The target was the transcriptional antiterminator Rof from Pseudomonadota: MSETPYAPIPCAQHERLEFAALTGQWLEVKIDGQKQRLRPLDVYTREGAEWLRAETDGGEALTLRLDRLVLAEDA

The starting binder was a nanobody, numbered here sequentially along its chain: EVQLVESGGGLVQPGGSLTLSCAASGSTSSIDAMAWYRQAPGKKRELVAGIFNSVKPRYMDSVKGRFTISRDNAKNSVYLQMNSLRAEDTAVYYCAAEKPGEYYGIIYWGQGTLVTVSS

This is the structural model for those sequences.
């Protein structure tokens, strides 16, 4: 199968990511069903898709399309 | 493929200055972000400063006003000017560069250059 087209995330989640990038806050997210903590660094648009550039809890860099993550609402 | 080579690390006294350099080579034309990270012994690696998508540089709070990141796109290089150095700045400093991928960014790391701030 070819690549999956980008599907925009809910506006509220987008706003939380942008605010966290502005303030340097850590967020808990799920990526492929796995929880991890990310610190957003930049939220940007490239070629019709939205992207998150972030620092992981382990000190690695991680950048992914926004439709690849889900914010953890409760903890 | 991207290769990153850092230079400029060394031993310096508190209050001193150093300039770190990082040269990127290989398939560099699509690099859209470059940054400096650092890792002190026994600690997590952390972002120090970054230039993301040709936007205004971002700095961690503890280095604002002391460190300056700059990028020379013609030379595919990024620099970190470190002034007013403190013992807490002692770490291995790593250059990072990112290229776009389909779903994830592709991150490249240099080998690291040691900065020691000691009286």
């Amino acid at each position: 199968m070819s690549e999956t087209p980008y599907a925009p995330i809910p506006c509220a989640q987008h706003e939380r990511l942008e605010f966290a990038a502005l303030t340097g806050q850590w967020l808990e997210v799920k990526i492929d069903g796995q929880k991890q903590r990310l610190r957003p660094l930049d939220v940007y648009t490239r070629e019709g898709a939205e992207w998150l550039r972030a620092e992981t809890d382990g000190g690695e860099a991680l950048t992914l399309r926004l439709d690849r993550l889900v914010l953890a609402e409760d903890a | 493929e991207v290769q990153l080579v850092e230079s400029g690390g060394g031993l310096v006294q508190p209050g001193g200055s150093l300039t770190l350099s990082c040269a990127a080579s290989g398939s560099t034309s699509s690099i859209d972000a470059m940054a400096w990270y650092r890792q002190a012994p026994g600690k997590k690696r952390e972002l120090v400063a970054g230039i993301f998508n040709s936007v205004k540089p971002r700095y961690m709070d503890s280095v604002k006003g002391r460190f300056t990141i700059s990028r020379d796109n013609a030379k595919n290089s990024v620099y970190l000017q470190m002034n007013s150095l403190r013992a807490e700045d002692t770490a291995v400093y790593y250059c990072a560069a990112e290229k776009p991928g389909e779903y994830y960014g592709i991150i490249y790391w240099g080998q690291g250059t040691l900065v020691t701030v000691s009286s």

The site lay mostly on Rof's strands. Binder CDR1 and CDR2 faced target L41, D42, Y44, R46 and R53, while CDR3 ran along target A61 to R65 and reached E3 and T4. All structures and binding outcomes were computed, not measured. Each candidate was built on and compared with the reference, the best design so far.

Candidate D32N/F52Y/P100L was predicted to reduce affinity. In the reference, binder D32 formed salt bridges with target R46 and R53, F52 lay against target L41, D42 and R53, and P100 touched target R46. The candidate could not be placed reliably, leaving the cause unresolved.

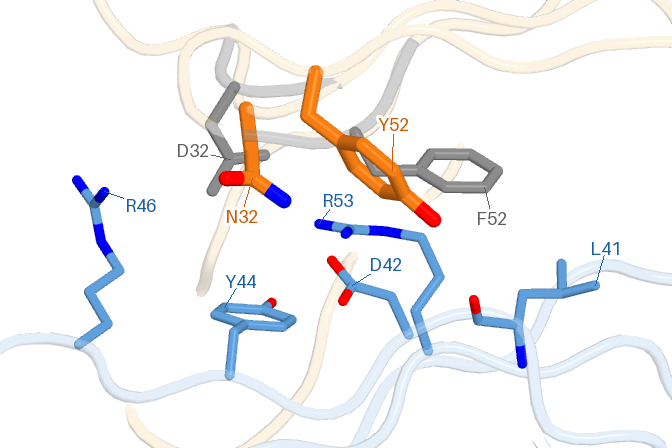
F52Y and D32N on the reference pose, with old side chains gray, new ones orange, and target L41, D42, Y44, R46 and R53 blue. Dashes in these pictures mark polar contacts in a single prediction; the text counts only contacts that most of the models share.

For R58Y/E98L/G101I, modelled binding was far weaker than the reference's. Binder R58 had hydrogen-bonded to the backbone of target A21 and L41, E98 had engaged target R53 and T63, and G101 had grazed target W51. No dependable pose emerged, but leucine cannot keep E98's salt bridge or hydrogen bond, a plausible cost.

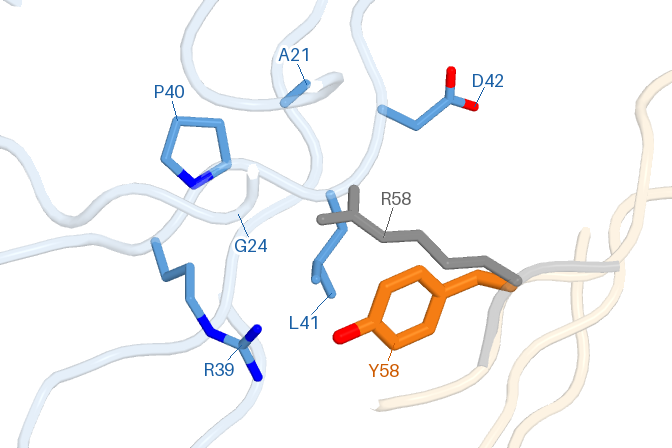
R58Y on the reference pose, near target A21, R39 and L41.

The call for D32K/Y103H was that predicted binding fell sharply. Binder Y103 had rested against target E3, R65 and R68, and D32 had paired with two target arginines. Lysine could be repelled by those arginines, although the new geometry was uncertain.

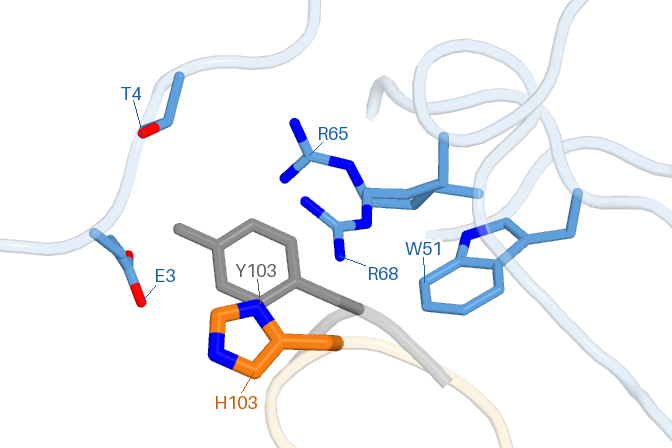
Y103H on the reference pose, near target E3, T4, R65 and R68.

The D32E/G105H variant was expected to bind far worse. Binder G105 had made a backbone-to-backbone hydrogen bond with target T63. Histidine might crowd that close approach, and the longer glutamate might misalign the salt bridges, but there was no trustworthy pose to check.

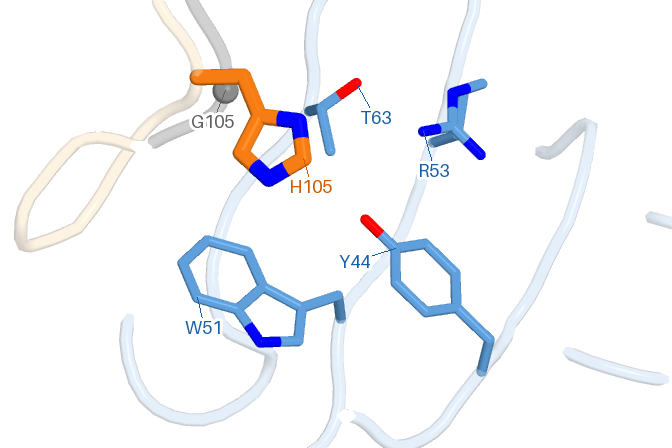
G105H with target Y44, W51, R53 and T63.

Candidate P100L/E102H/I107Y was predicted to enhance affinity and became the reference. Binder L100 kept the contact with target R46 and added W51, a good partner for a hydrophobic side chain. Binder H102 removed a negative charge beside target E3 and hydrogen-bonded to target R65 and the T4 backbone. Binder Y107 still covered target A61 while gaining a hydrogen bond to T63. Elsewhere, binder D32, Y37 and K44 picked up target Y44, A61 and G58, respectively. Any of the replacements could have contributed.

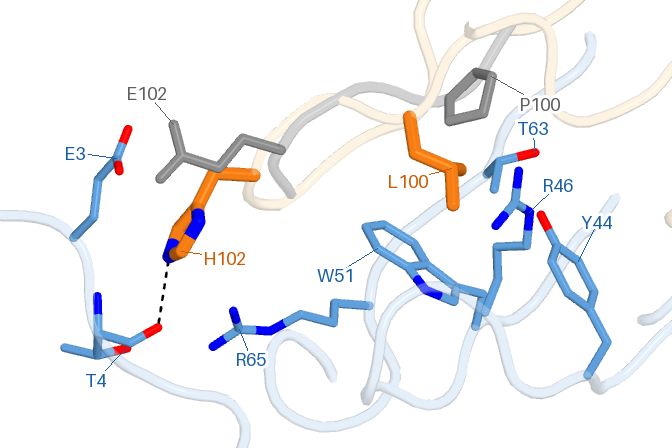
E102H and P100L with target E3, T4, R46, W51 and R65.

For N53D/L100R/Y104F, computed binding was far weaker than the new reference's. Binder N53 had only brushed target R46, L100 had leaned on R46 and W51, and Y104 had hydrogen-bonded to target D32. The pose was unresolved, but arginine beside target R46 and loss of the tyrosine hydroxyl were both plausible liabilities.

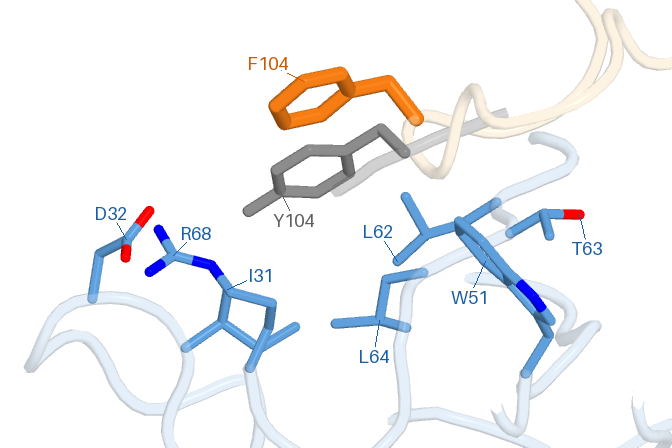
Y104F on the reference pose, near target D32, L62 and L64.

The call for H102F/Y103L was that predicted binding went down. Binder F102 still touched target E3 but lost the hydrogen bonds to T4 and R65. Binder L103 kept its backbone bond to target R65 and its packing against R65 and R68, yet let go of T4. Nonpolar contact apparently could not substitute for those polar links.

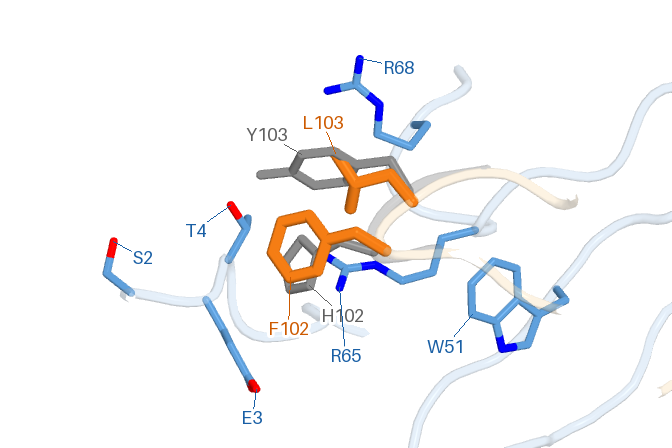
H102F and Y103L with target E3, T4, R65 and R68.

The N53W/Y103L variant was expected to bind much worse. Binder W53 gained contact with target Y44 and R46, but L103 again lost the bonds to target T4, as did the unchanged H102. Framework contacts from binder Y37 and K44 also disappeared, and the larger ring seemingly could not compensate.

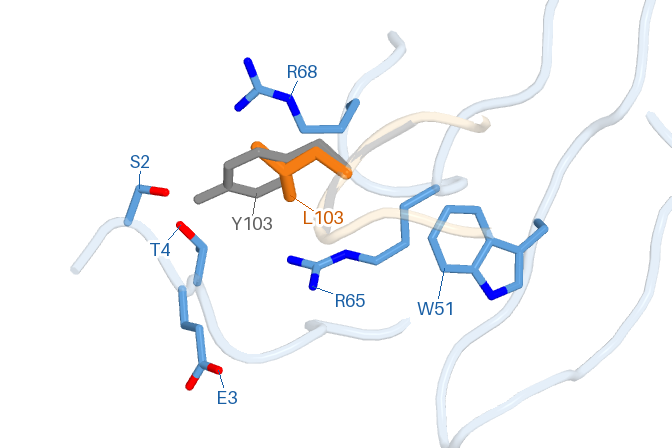
Y103L with target E3, T4, R65 and R68.

Candidate F52R/L100Y was predicted to reduce affinity greatly. Binder F52 had lain against target R53, where arginine would bring like charges together, and tyrosine may have fitted poorly in L100's place by target R46 and W51. Without a reliable pose, both ideas remained conjecture.

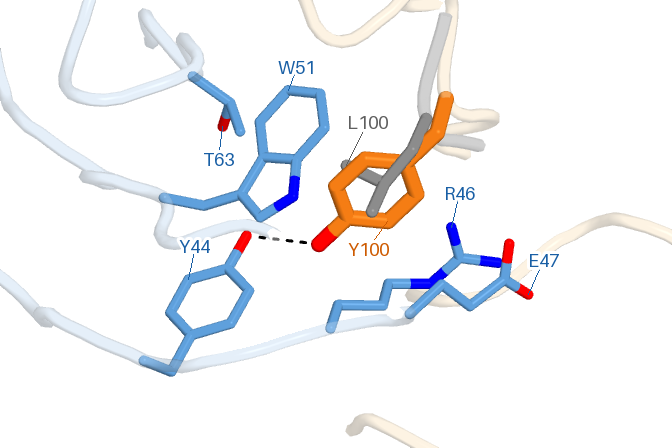
L100Y with target Y44, R46 and W51.

For D32N/P57L, modelled binding was stronger than the reference's, and both replacements were carried forward. Binder N32 gave up the salt bridges to target R46 and R53, but hydrogen-bonded to Y44 and R46. Neither proline nor leucine at binder position 57 touched Rof consistently, so the contacts did not readily explain the gain. With D32N and P100L now both accepted, F52Y became the likeliest, though unproven, culprit in the first candidate.

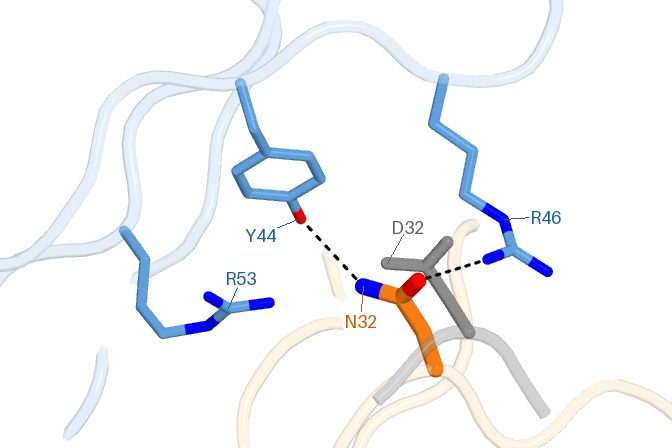
D32N with target Y44, R46 and R53.

The call for N53F/R58K/Y103N was a steep drop in predicted binding. In the current reference, binder N53 hydrogen-bonded to target D42 and R53, whereas phenylalanine offered only packing against Y44 and R46. Binder K58 lost arginine's bond to the target L41 backbone. Binder N103 lost target T4, and neighbouring H102 lost its bonds to target T4 and R65. The penalty probably reflected this widespread loss of hydrogen bonds.

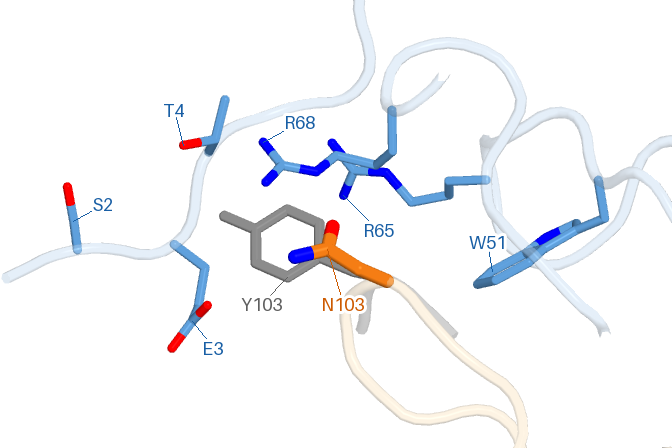
Y103N with target E3, T4, R65 and R68.

The F52Y/N53R/Y104S variant was expected to bind far worse. Its placement was uncertain, but serine is probably too short to match binder Y104's contacts with target D32, L62 and L64. The new arginine also risked repulsion from target R53.

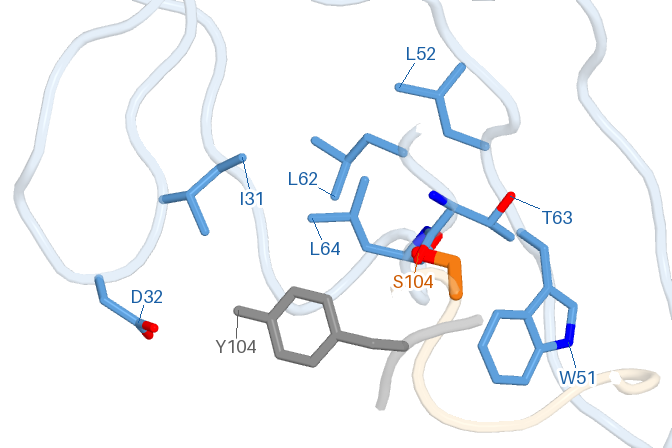
Y104S on the reference pose, near target D32, L62 and L64.

Candidate K56Y/Y103L was predicted to reduce affinity greatly. Binder Y56 traded a salt bridge with target D42 for packing there and a hydrogen bond to the L41 backbone. Binder L103 lost target E3 and T4, while H102 lost its bond to target R65. The repeated setbacks suggested that binder Y103 mattered, although it was never replaced alone.

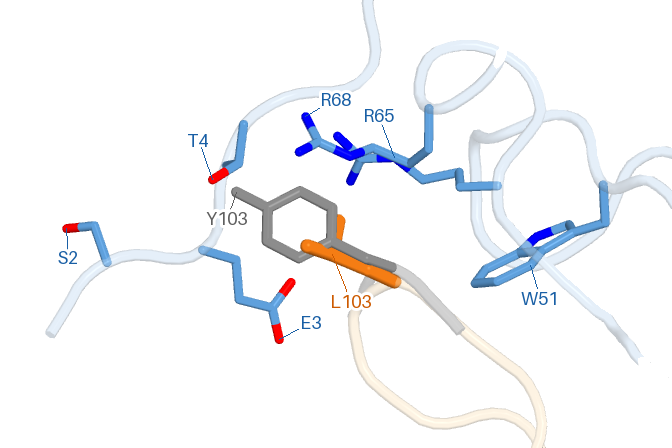
Y103L beside target E3, T4, R65 and R68.

For N53R/G101S, computed binding was far weaker than the reference's. Binder N53's small amide had linked oppositely charged target D42 and R53, a role arginine would probably fill poorly. Binder G101 scarcely met target W51, though its flexibility may have served the loop. No credible pose separated these possibilities.

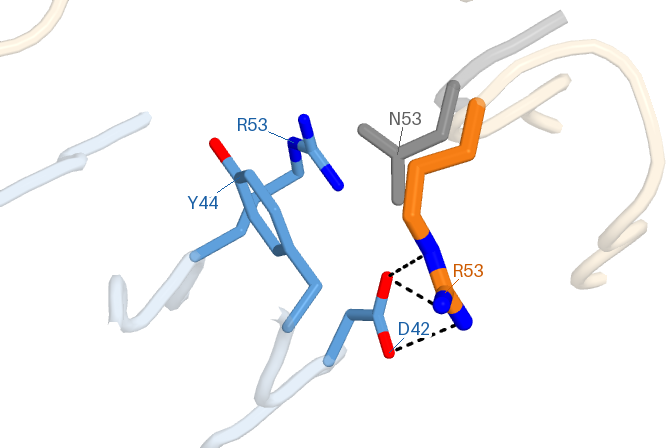
N53R with target D42, Y44 and R53.

The call for H102K/Y104V was that predicted binding declined. Binder K102 gained a salt bridge with target E3 but surrendered the hydrogen bonds to T4 and R65. Binder V104 lost the bond to target D32 and the packing against L62, and only skimmed L64. The new charge pair apparently did not cover these losses.

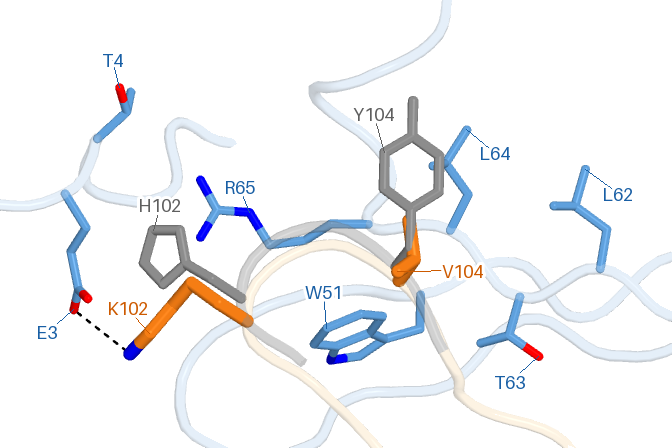
H102K and Y104V with target E3, T4, L62, L64 and R65.

The K99V/I106T variant was expected to bind better and became the reference. Neither CDR3 position made lasting contact with Rof before or after. An effect on loop shape was possible, but the contacts offered no explanation.

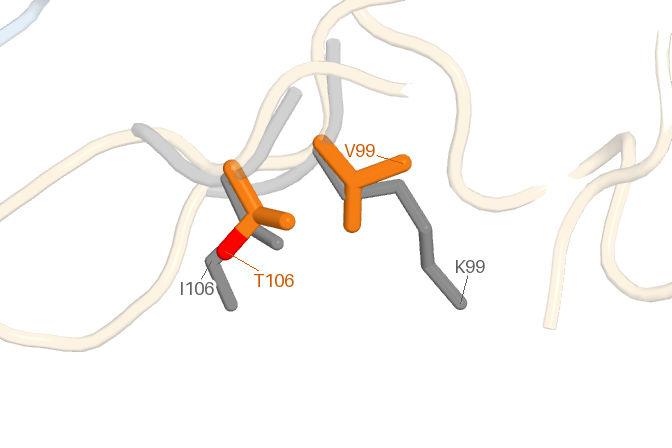
K99V and I106T, with no target residue near enough to draw.

The best design thus carried D32N/P57L/K99V/P100L/E102H/I106T/I107Y. It was predicted to bind far better than the start, with moderate confidence in the modelled interface. Its sequence was: EVQLVESGGGLVQPGGSLTLSCAASGSTSSINAMAWYRQAPGKKRELVAGIFNSVKLRYMDSVKGRFTISRDNAKNSVYLQMNSLRAEDTAVYYCAAEVLGHYYGTYYWGQGTLVTVSS

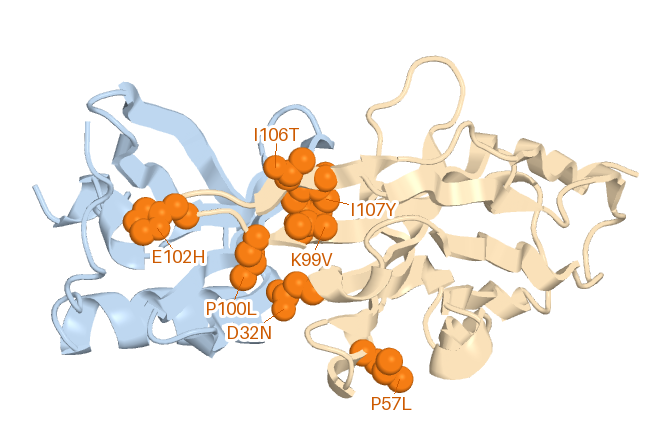
The final complex, with Rof pale blue, the nanobody pale orange and the changed side chains as orange spheres.

Overall, the predictions favored a CDR3 paired through the backbones of G105 and Y103 with target T63 and R65. Around that pairing, they favored side chains that both pack and hydrogen-bond: histidine at binder 102 and tyrosines at 103, 104 and 107. Leucine at binder 100 suited target R46 and W51, and binder E98 supplied a countercharge to target R53. Outside CDR3, the preferred binder had neutral amides at 32 and 53, phenylalanine at 52, K56 opposite target D42, and R58 at the target L41 backbone.

Because replacements always came in groups, these individual preferences remained inferences. The predictions disfavored candidates that added positive charge near target R46 and R53, put bulk at binder 53 or 105, or gave up the hydrogen-bonding rings at binder 102 to 104.